# Antibody variants against a Rhodococcus DUF397 protein

The target is a DUF397 domain-containing protein from Rhodococcus: MNTNETTGTECAPWCTNEDARGRNDHTCTGDNSNCIELTAALDYLTLDDDGIESSFCFVTPVREADRRPRVSMTWEVGNHPEFRPRLTPEEARRIAAELVAAADVIEGRR

The starting antibody Fv, numbered sequentially along each chain, is: VH: EVQLVQSGAEVKKPGASVKVSCKASGYNSYNALYHWVRQAPGQGLEWIGGINPLSGAPFYRRKFQGRVTMTADTSTSTVYMELSSLRSEDTAVYYCARLNMPARNSLYWGQGTLVTVSS VL: DVQVTQSPSSLSASVGDRVTITCRSSESIDKPWHKMYYSWYLHKPGKAPQLLIYEVSKRASGVPDRFSGSGSGTDFTLTISSLQPEDFATYYCQQGTNISWTFGQGTKVEIK

Structure prediction before any mutation:
């Protein structure tokens, strides 16, 4: 009998990560791969022949193994080490509101 | 569970272009990035760049910027790498690889495509 | 620019030997929110590379227990506790992020 068909670890309802499912190091992730290209970041990078000119911010729901669900905000800026803070849903909503407010100020909307 | 099937071997002359395809099957998520890596004869693995297939946004190693174009066709689950202004040094086996995000615990490789550049 | 230096470039060994390959990175930050990812690959001529170890020390699915990874800071090690005939291959370390990969130059493990 194949006991792997009866998983001991249930995925979050939003999990689309089928890799390593059922393993104790499985990470649940959403399937929304929103990827925001950071074009202004190039103005602040020092580039050489082996670097890259691209930068991105990835925003996904995650649940790492024995942890509570979080919003992962992952910053891939050039070839620097990625910065990937974990946010509670409340923190994520507050940050989003402040980002909108700041953008509105720059654009003269407030 | 994901299989990546690449297009067949190519023979090209210097100055030409080559376009290699990488078709994915057996997956049910687009939360992945595709990378391209090559190995020239007698050399190690060399990363070229990659693409986010959903956004279509590529990211290229600067060494290849200006000569490489990566594209994706989500309707056919296929990504492409085109390398132009070919030189003999571009003779290599070209691999595509699919990296699941953000867990990075799964990485699938295509079978490789030999590109030979000779006069 | 991140450089990854792998040593040795080649080694000769017999079946049953313990083999150690070292990778040194020019930069490493290993904090909860600042990550570079370190992986080890096996590569044989005519085959695609095979992921052995990811995130420094985690074995990929189907990889035998004789393969282990360790390290911190800038120094990372792949150990094969008892070399088998199928383990004669070239091994690569990789440091990277989602959008930037850097391979070591490779270590060819040959039969003595």
């Amino acid at each position: 009998m194949n006991t792997n068909e009866t998983t001991g670890t249930e995925c979050a309802p939003w999990c689309t990560n089928e890799d390593a499912r059922g393993r104790n190091d499985h990470t649940c992730t959403g399937d929304n791969s929103n990827c925001i290209e950071l074009t202004a970041a190039l103005d602040y990078l020092t580039l050489d022949d082996d670097g890259i000119e691209s930068s991105f911010c990835f925003v996904t729901p995650v649940r790492e193994a024995d942890r509570r669900p979080r919003v992962s905000m992952t910053w891939e800026v050039g070839n620097h080490p990625e910065f990937r803070p974990r946010l509670t849903p409340e923190e994520a909503r507050r940050i989003a509101a402040e980002l909108v407010a700041a953008a509105d100020v720059i654009e003269g909307r407030r | 569970e994901v299989q990546l099937v690449q297009s067949g071997a190519e023979v090209k002359k210097p100055g030409a272009s080559v376009k290699v395809s990488c078709k994915a099957s057996g997956y049910n998520s687009y939360n992945a990035l595709y990378h391209w890596v090559r190995q020239a004869p007698g050399q190690g693995l060399e990363w070229i760049g990659g693409i986010n297939p959903l956004s279509g946004a590529p990211f290229y190693r600067r060494k290849f910027q200006g000569r490489v174009t990566m594209t994706a066709d989500t309707s056919t689950s296929t990504v492409y790498m085109e390398l132009s202004s070919l030189r003999s040094e571009d003779t290599a086996v070209y691999y595509c690889a699919r990296l699941n995000m953000p867990a990075r615990n799964s990485l699938y490789w295509g079978q490789g495509t030999l590109v030979t550049v000779s006069s | 620019d991140v450089q990854v230096t792998q040593s040795p470039s080649s080694l000769s060994a017999s079946v049953g030997d313990r083999v150690t390959i070292t990778c040194r990175s020019s930069e490493s930050i290993d904090k909860p929110w600042h990550k570079m990812y370190y992986s080890w690959y096996l590569h044989k001529p005519g085959k695609a590379p095979q992921l052995l170890i990811y995130e420094v020390s985690k074995r990929a699915s189907g990889v035998p227990d004789r393969f282990s990874g360790s390290g911190s800071g800038t120094d990372f090690t792949l150990t094969i506790s008892s070399l088998q005939p199928e383990d004669f291959a070239t091994y690569y370390c990789q440091q990277g992020t989602n959008i930037s990969w850097t391979f070591g130059q490779g270590t060819k493990v040959e039969i003595k």

All structures and effects on binding described here are computed predictions, not laboratory measurements.

## The loops around target E18 and T29

What happens with heavy-chain N28R and light-chain Y37N? The asparagine, in CDR-H1, hydrogen-bonds to target E18, and the tyrosine, in CDR-L1, to target E82 and R84. The modelled interface is about the same, so the starting design remains the reference, the best so far, on which each trial builds. The arginine forms a salt bridge with target E18 but approaches positively charged R21, while light-chain N37 finds no steady partner. Gains and losses may cancel.

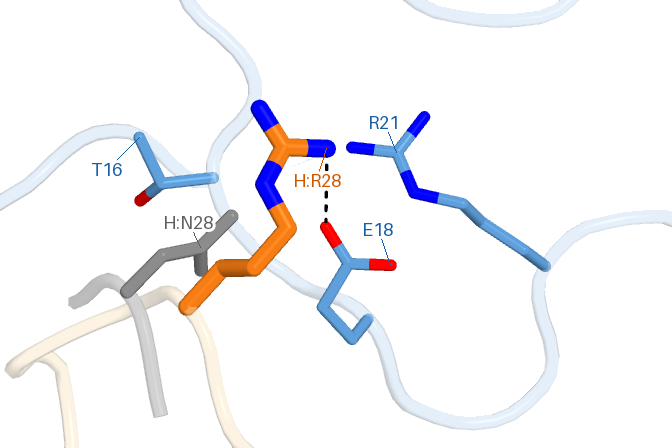
Heavy-chain N28R, with the old side chain in gray, the new one in orange, and target T16, E18 and R21 in blue. Throughout, dashed lines are the polar contacts of just the one model drawn; some don't hold up in repeat predictions, and the text doesn't count them.

What does heavy-chain P102F do in CDR-H3? The proline rests against target T29. The modelled interface improves, and this variant becomes the reference. Phenylalanine keeps that contact and reaches the target's strand residues T60 and V62, probably covering nonpolar surface beyond the span of proline.

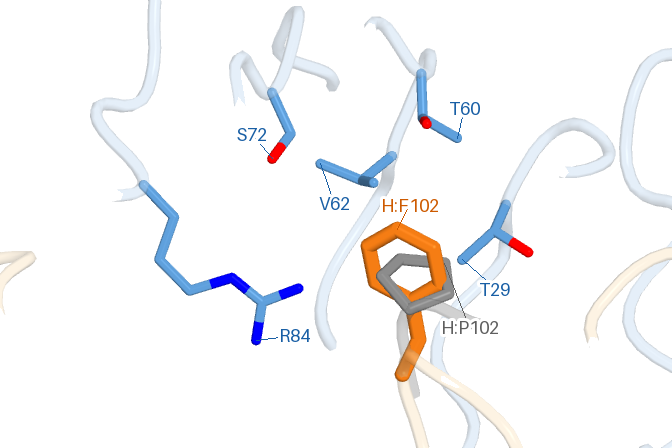
Heavy-chain P102F with target T29, T60, V62, S72 and R84.

## The surface around target F56 and D31

How does heavy-chain A57S fare in CDR-H2? The alanine lies against target F56. The modelled interface holds level, and the reference stands. Serine touches the same ring, and its hydroxyl apparently finds nothing useful to bond with.

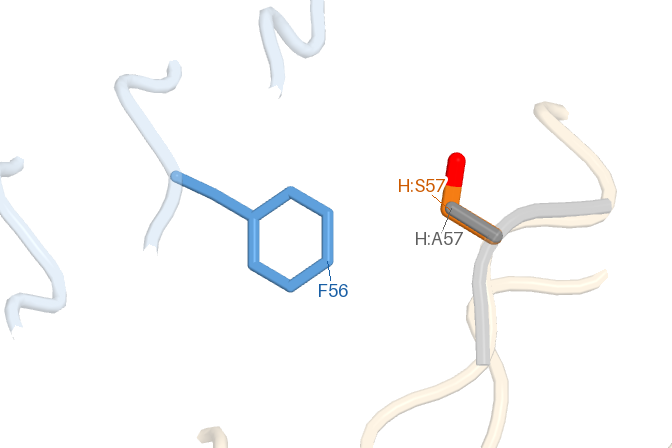
Heavy-chain A57S with target F56.

What about heavy-chain S55I, in the same loop? The serine only grazes target C35. Little changes in the modelled interface, and the mutation is not kept. Isoleucine does settle against target C35 and F56, so the contacts leave the lack of benefit unexplained.

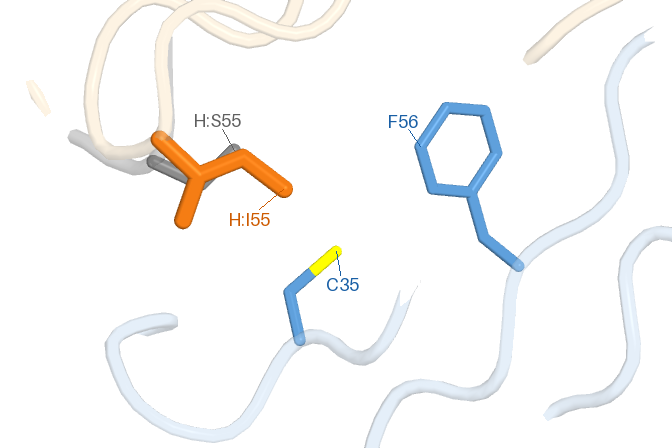
Heavy-chain S55I with target C35 and F56.

What comes of pairing heavy-chain Y30T with light-chain H34Y? The CDR-H1 tyrosine touches target D31 and shares a backbone hydrogen bond with N32, while the CDR-L1 histidine meets target F83. The modelled interface stays on a par with the reference, and neither mutation is kept. Threonine retains target D31 and bonds to T16 instead of N32, and the new tyrosine still meets target F83. Both look like even exchanges.

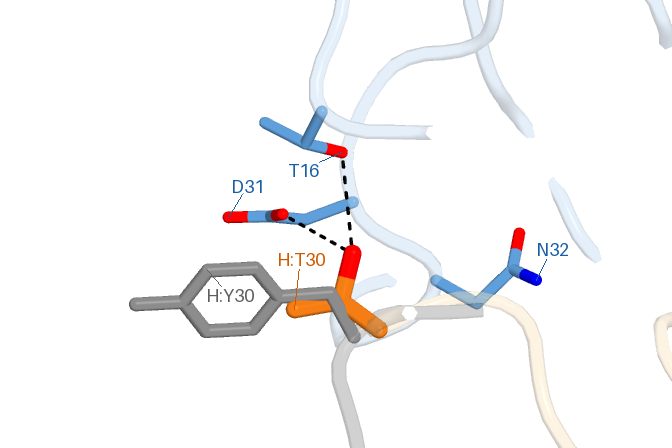
Heavy-chain Y30T with target T16, D31 and N32.

How does a charge at that position, heavy-chain Y30R, behave? It replaces the same tyrosine beside target D31 and N32. The modelled interface is essentially unchanged, as is the choice of reference. Arginine makes a salt bridge with target D31, but hydrogen bonds to target N32 disappear, perhaps offsetting it.

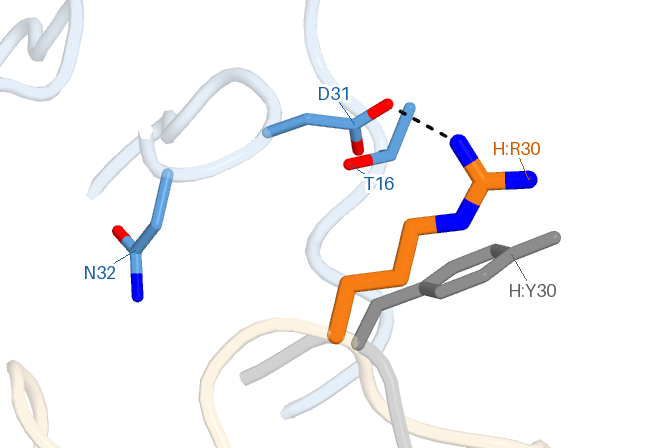
Heavy-chain Y30R with target T16, D31 and N32.

What is the effect of heavy-chain Y30T/N52F? The tyrosine and the CDR-H2 asparagine both hydrogen-bond to the backbone of target N32. The modelled interface neither improves nor deteriorates appreciably, and the pair is set aside. Threonine bonds to target T16 and D31, and phenylalanine joins target F56 and F58. These additions may only repay the lost bonds to target N32.

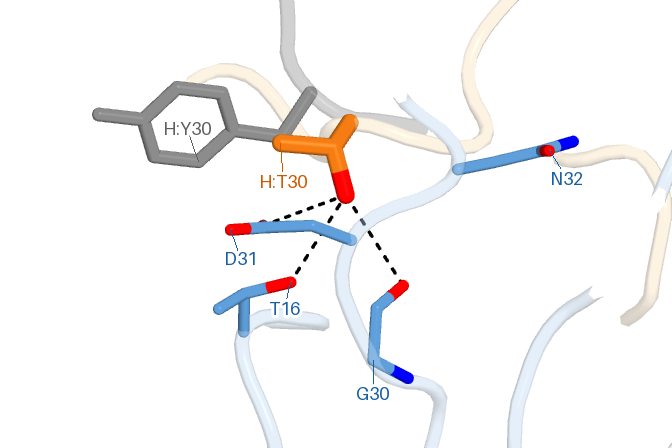
Heavy-chain Y30T with target T16, G30, D31 and N32.

## The target's E76–R86 stretch and its surroundings

What follows from heavy-chain A32E with light-chain Y37R? The CDR-H1 alanine bonds through its backbone to target N32, and the tyrosine bonds to target E82 and R84. The modelled interface deteriorates, and both mutations are dropped. The binder's placement is too uncertain to read new contacts. Long, charged side chains may fit poorly here, but their effects cannot be separated.

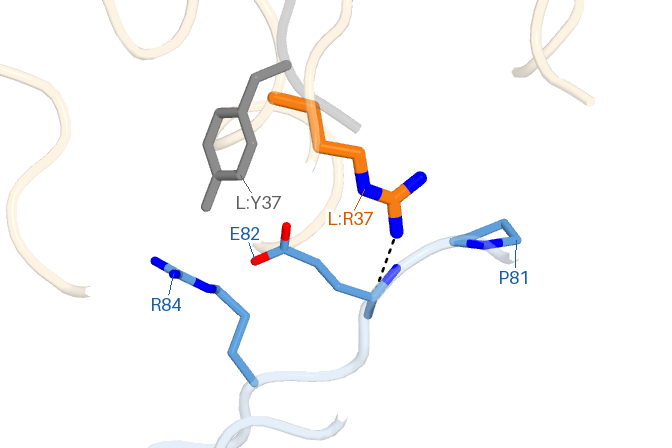
Light-chain Y37R with target P81, E82 and R84.

How do heavy-chain N52S and light-chain I99T fare together? The asparagine bonds to the backbone of target N32, while the CDR-L3 isoleucine nestles among target I52, F56 and E76. The modelled interface deteriorates sharply, so the reference stays. No reliable arrangement of the complex emerges. A smaller, more polar threonine could weaken a hydrophobic cluster, though the serine may also contribute.

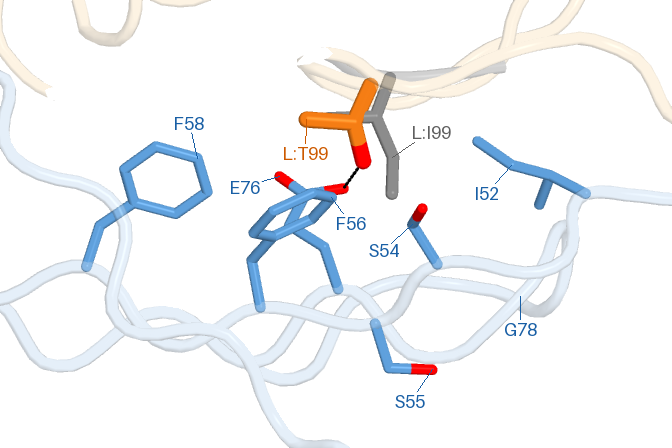
Light-chain I99T with target residues including I52, F56, F58 and E76.

What does light-chain H34Y/M36F do in CDR-L1? The histidine touches target F83, and the methionine target P81. Here the modelled interface improves, and both mutations enter the reference. Tyrosine spans target P81 and F83, while phenylalanine covers target H80 and P81. Aromatic faces stack well on proline, which may explain the gain. Light-chain H34Y brought no net benefit in its earlier pairing, but no trial isolates M36F, so the credit belongs to the pair.

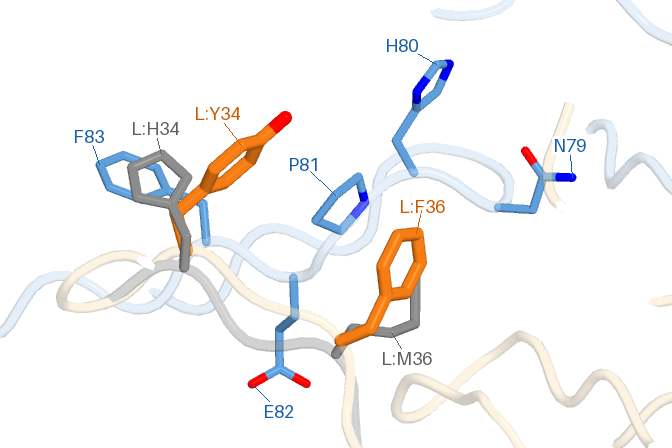
Light-chain H34Y/M36F with target N79, H80, P81, E82 and F83.

What about light-chain W33F, next door? The tryptophan lies along target F83, R84, P85 and R86, with a backbone hydrogen bond to R84. The modelled interface holds steady, and the reference keeps tryptophan. Phenylalanine preserves only the target F83 contact and the backbone bond, suggesting that these are the parts that matter most.

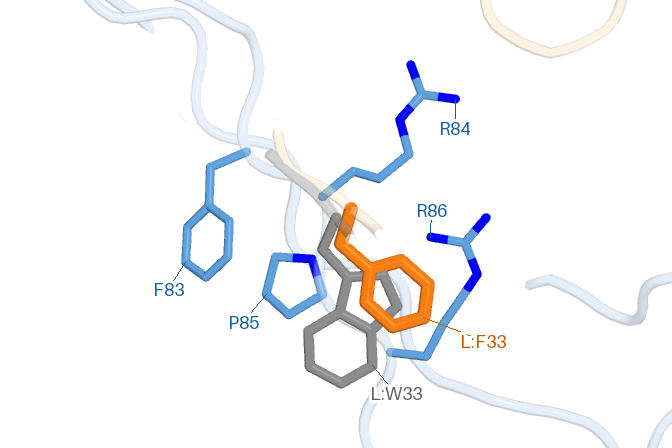
Light-chain W33F with target F83, R84, P85 and R86.

## The contacts of CDR-H3, CDR-L1 and CDR-H2

What happens with heavy-chain R98Y? This CDR-H3 arginine forms a salt bridge with target D19. The modelled interface deteriorates, and arginine is retained. Tyrosine has no lasting contact with the target, so the missing charge pair is the likely cause.

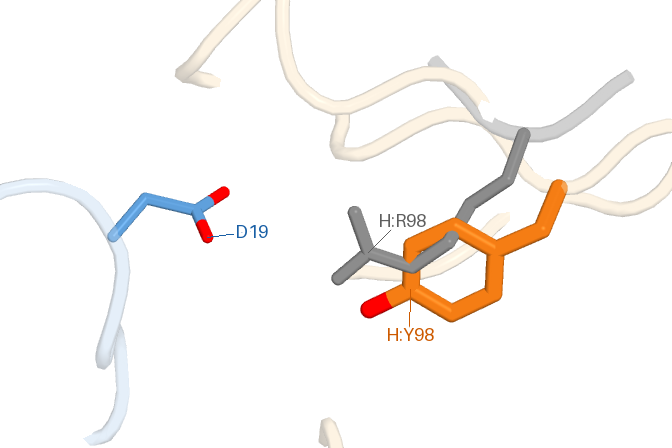
Heavy-chain R98Y with target D19.

How does light-chain W33K compare with the reference? It replaces the tryptophan that covers target F83 through R86. With lysine, the modelled interface deteriorates, and the mutation is discarded. Both the packing and the backbone bond vanish. A flexible, charged chain is probably a poor substitute for a ring, especially near the target's R84 and R86.

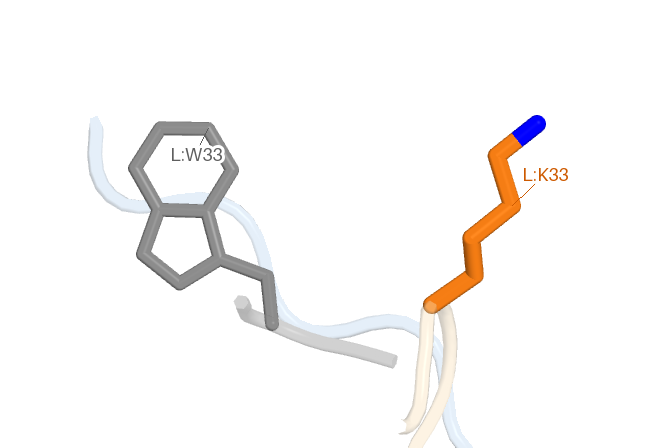
Light-chain W33K, with the previous binder superimposed on the new pose.

What if heavy-chain N52Y accompanies light-chain W33F? In the current reference, the asparagine only brushes target N32, C35 and F58, while the tryptophan covers target F83 through R86. The modelled interface deteriorates, and neither mutation is kept. Tyrosine bonds to target N32 and presses against C35 and F58, while phenylalanine touches target F83, R84 and P85. Since light-chain W33F alone was neutral, the tyrosine or the combination is implicated. Contacts elsewhere with target D50 and P81 are lost, hinting at a shifted fit.

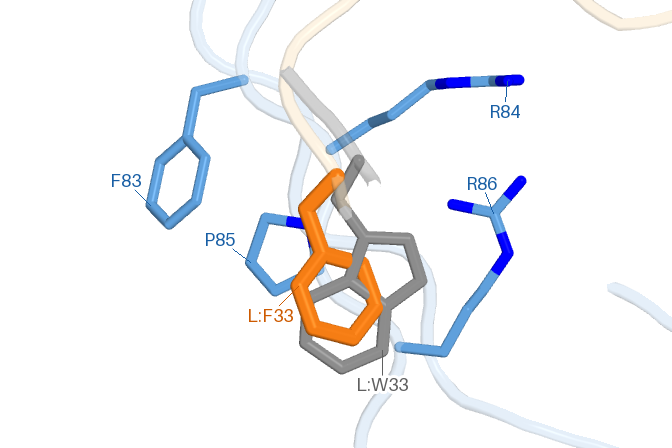
Light-chain W33F with target F83, R84, P85 and R86.

What is the effect of heavy-chain A103D? This CDR-H3 alanine has no consistent contact with the target. The modelled interface improves, making this variant the reference. Aspartate merely skims target A20, which does not explain the result. The effect may be indirect: heavy-chain N31 gains a hydrogen bond to target N17 and heavy-chain F102 reaches target S72, although heavy-chain S106 loses its bond to target D19.

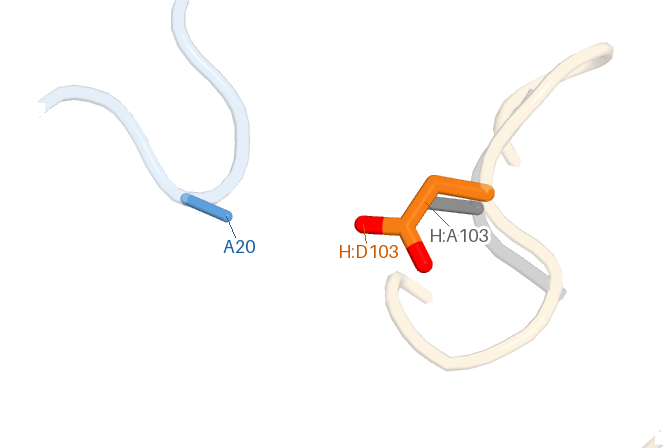
Heavy-chain A103D with target A20.

What comes of heavy-chain F59N with light-chain F36L? The first phenylalanine, in CDR-H2, leans on target F56, and the second on target H80 and P81. The modelled interface deteriorates greatly, leaving the reference in place. The binder cannot be positioned with confidence, so its new contacts are unknown. Removing rings from separate patches probably costs nonpolar packing, but neither mutation can be blamed alone.

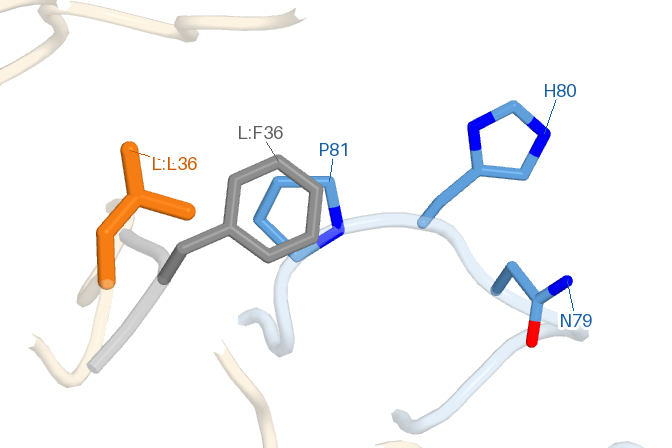
Light-chain F36L with target N79, H80 and P81.

## The interface as a whole

The best design of the series carries heavy-chain P102F/A103D and light-chain H34Y/M36F. Its modelled interface is confidently predicted and improves greatly on that of the start.

Its sequence is: VH: EVQLVQSGAEVKKPGASVKVSCKASGYNSYNALYHWVRQAPGQGLEWIGGINPLSGAPFYRRKFQGRVTMTADTSTSTVYMELSSLRSEDTAVYYCARLNMFDRNSLYWGQGTLVTVSS VL: DVQVTQSPSSLSASVGDRVTITCRSSESIDKPWYKFYYSWYLHKPGKAPQLLIYEVSKRASGVPDRFSGSGSGTDFTLTISSLQPEDFATYYCQQGTNISWTFGQGTKVEIK

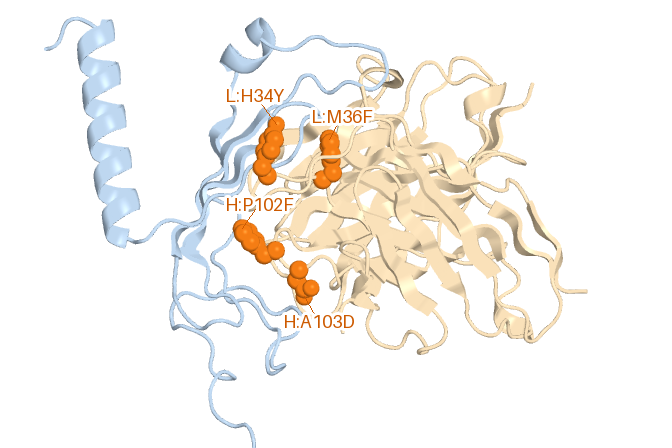
The whole final complex, with the target in pale blue, the binder in pale orange and side chains that differ from the start as orange spheres.

What does this target want from a binder? The predictions favor aromatic or hydrophobic side chains on three patches. Heavy-chain F102 covers target T29, T60 and V62. Light-chain W33, Y34 and F36 line the target's H80–R86 loop, with phenylalanine also acceptable at light-chain position 33. Heavy-chain F59 and light-chain I99 meet target F56, though the evidence for each comes only from paired mutations.

Among polar residues, the predictions favor heavy-chain R98 opposite target D19, and aspartate at heavy-chain position 103, for less clear reasons. Heavy-chain R61 and R62 form salt bridges with target D50 and E53 but were never varied. Heavy-chain positions 30, 55 and 57 tolerate the substitutions tried without benefiting, so an added contact alone does not promise stronger predicted binding.

The predictions argue against giving up the salt bridge to target D19, placing lysine at light-chain position 33, or making the residues around target F56 and P81 smaller and less hydrophobic. Heavy-chain N52Y and the pairing of heavy-chain A32E with light-chain Y37R also call for caution.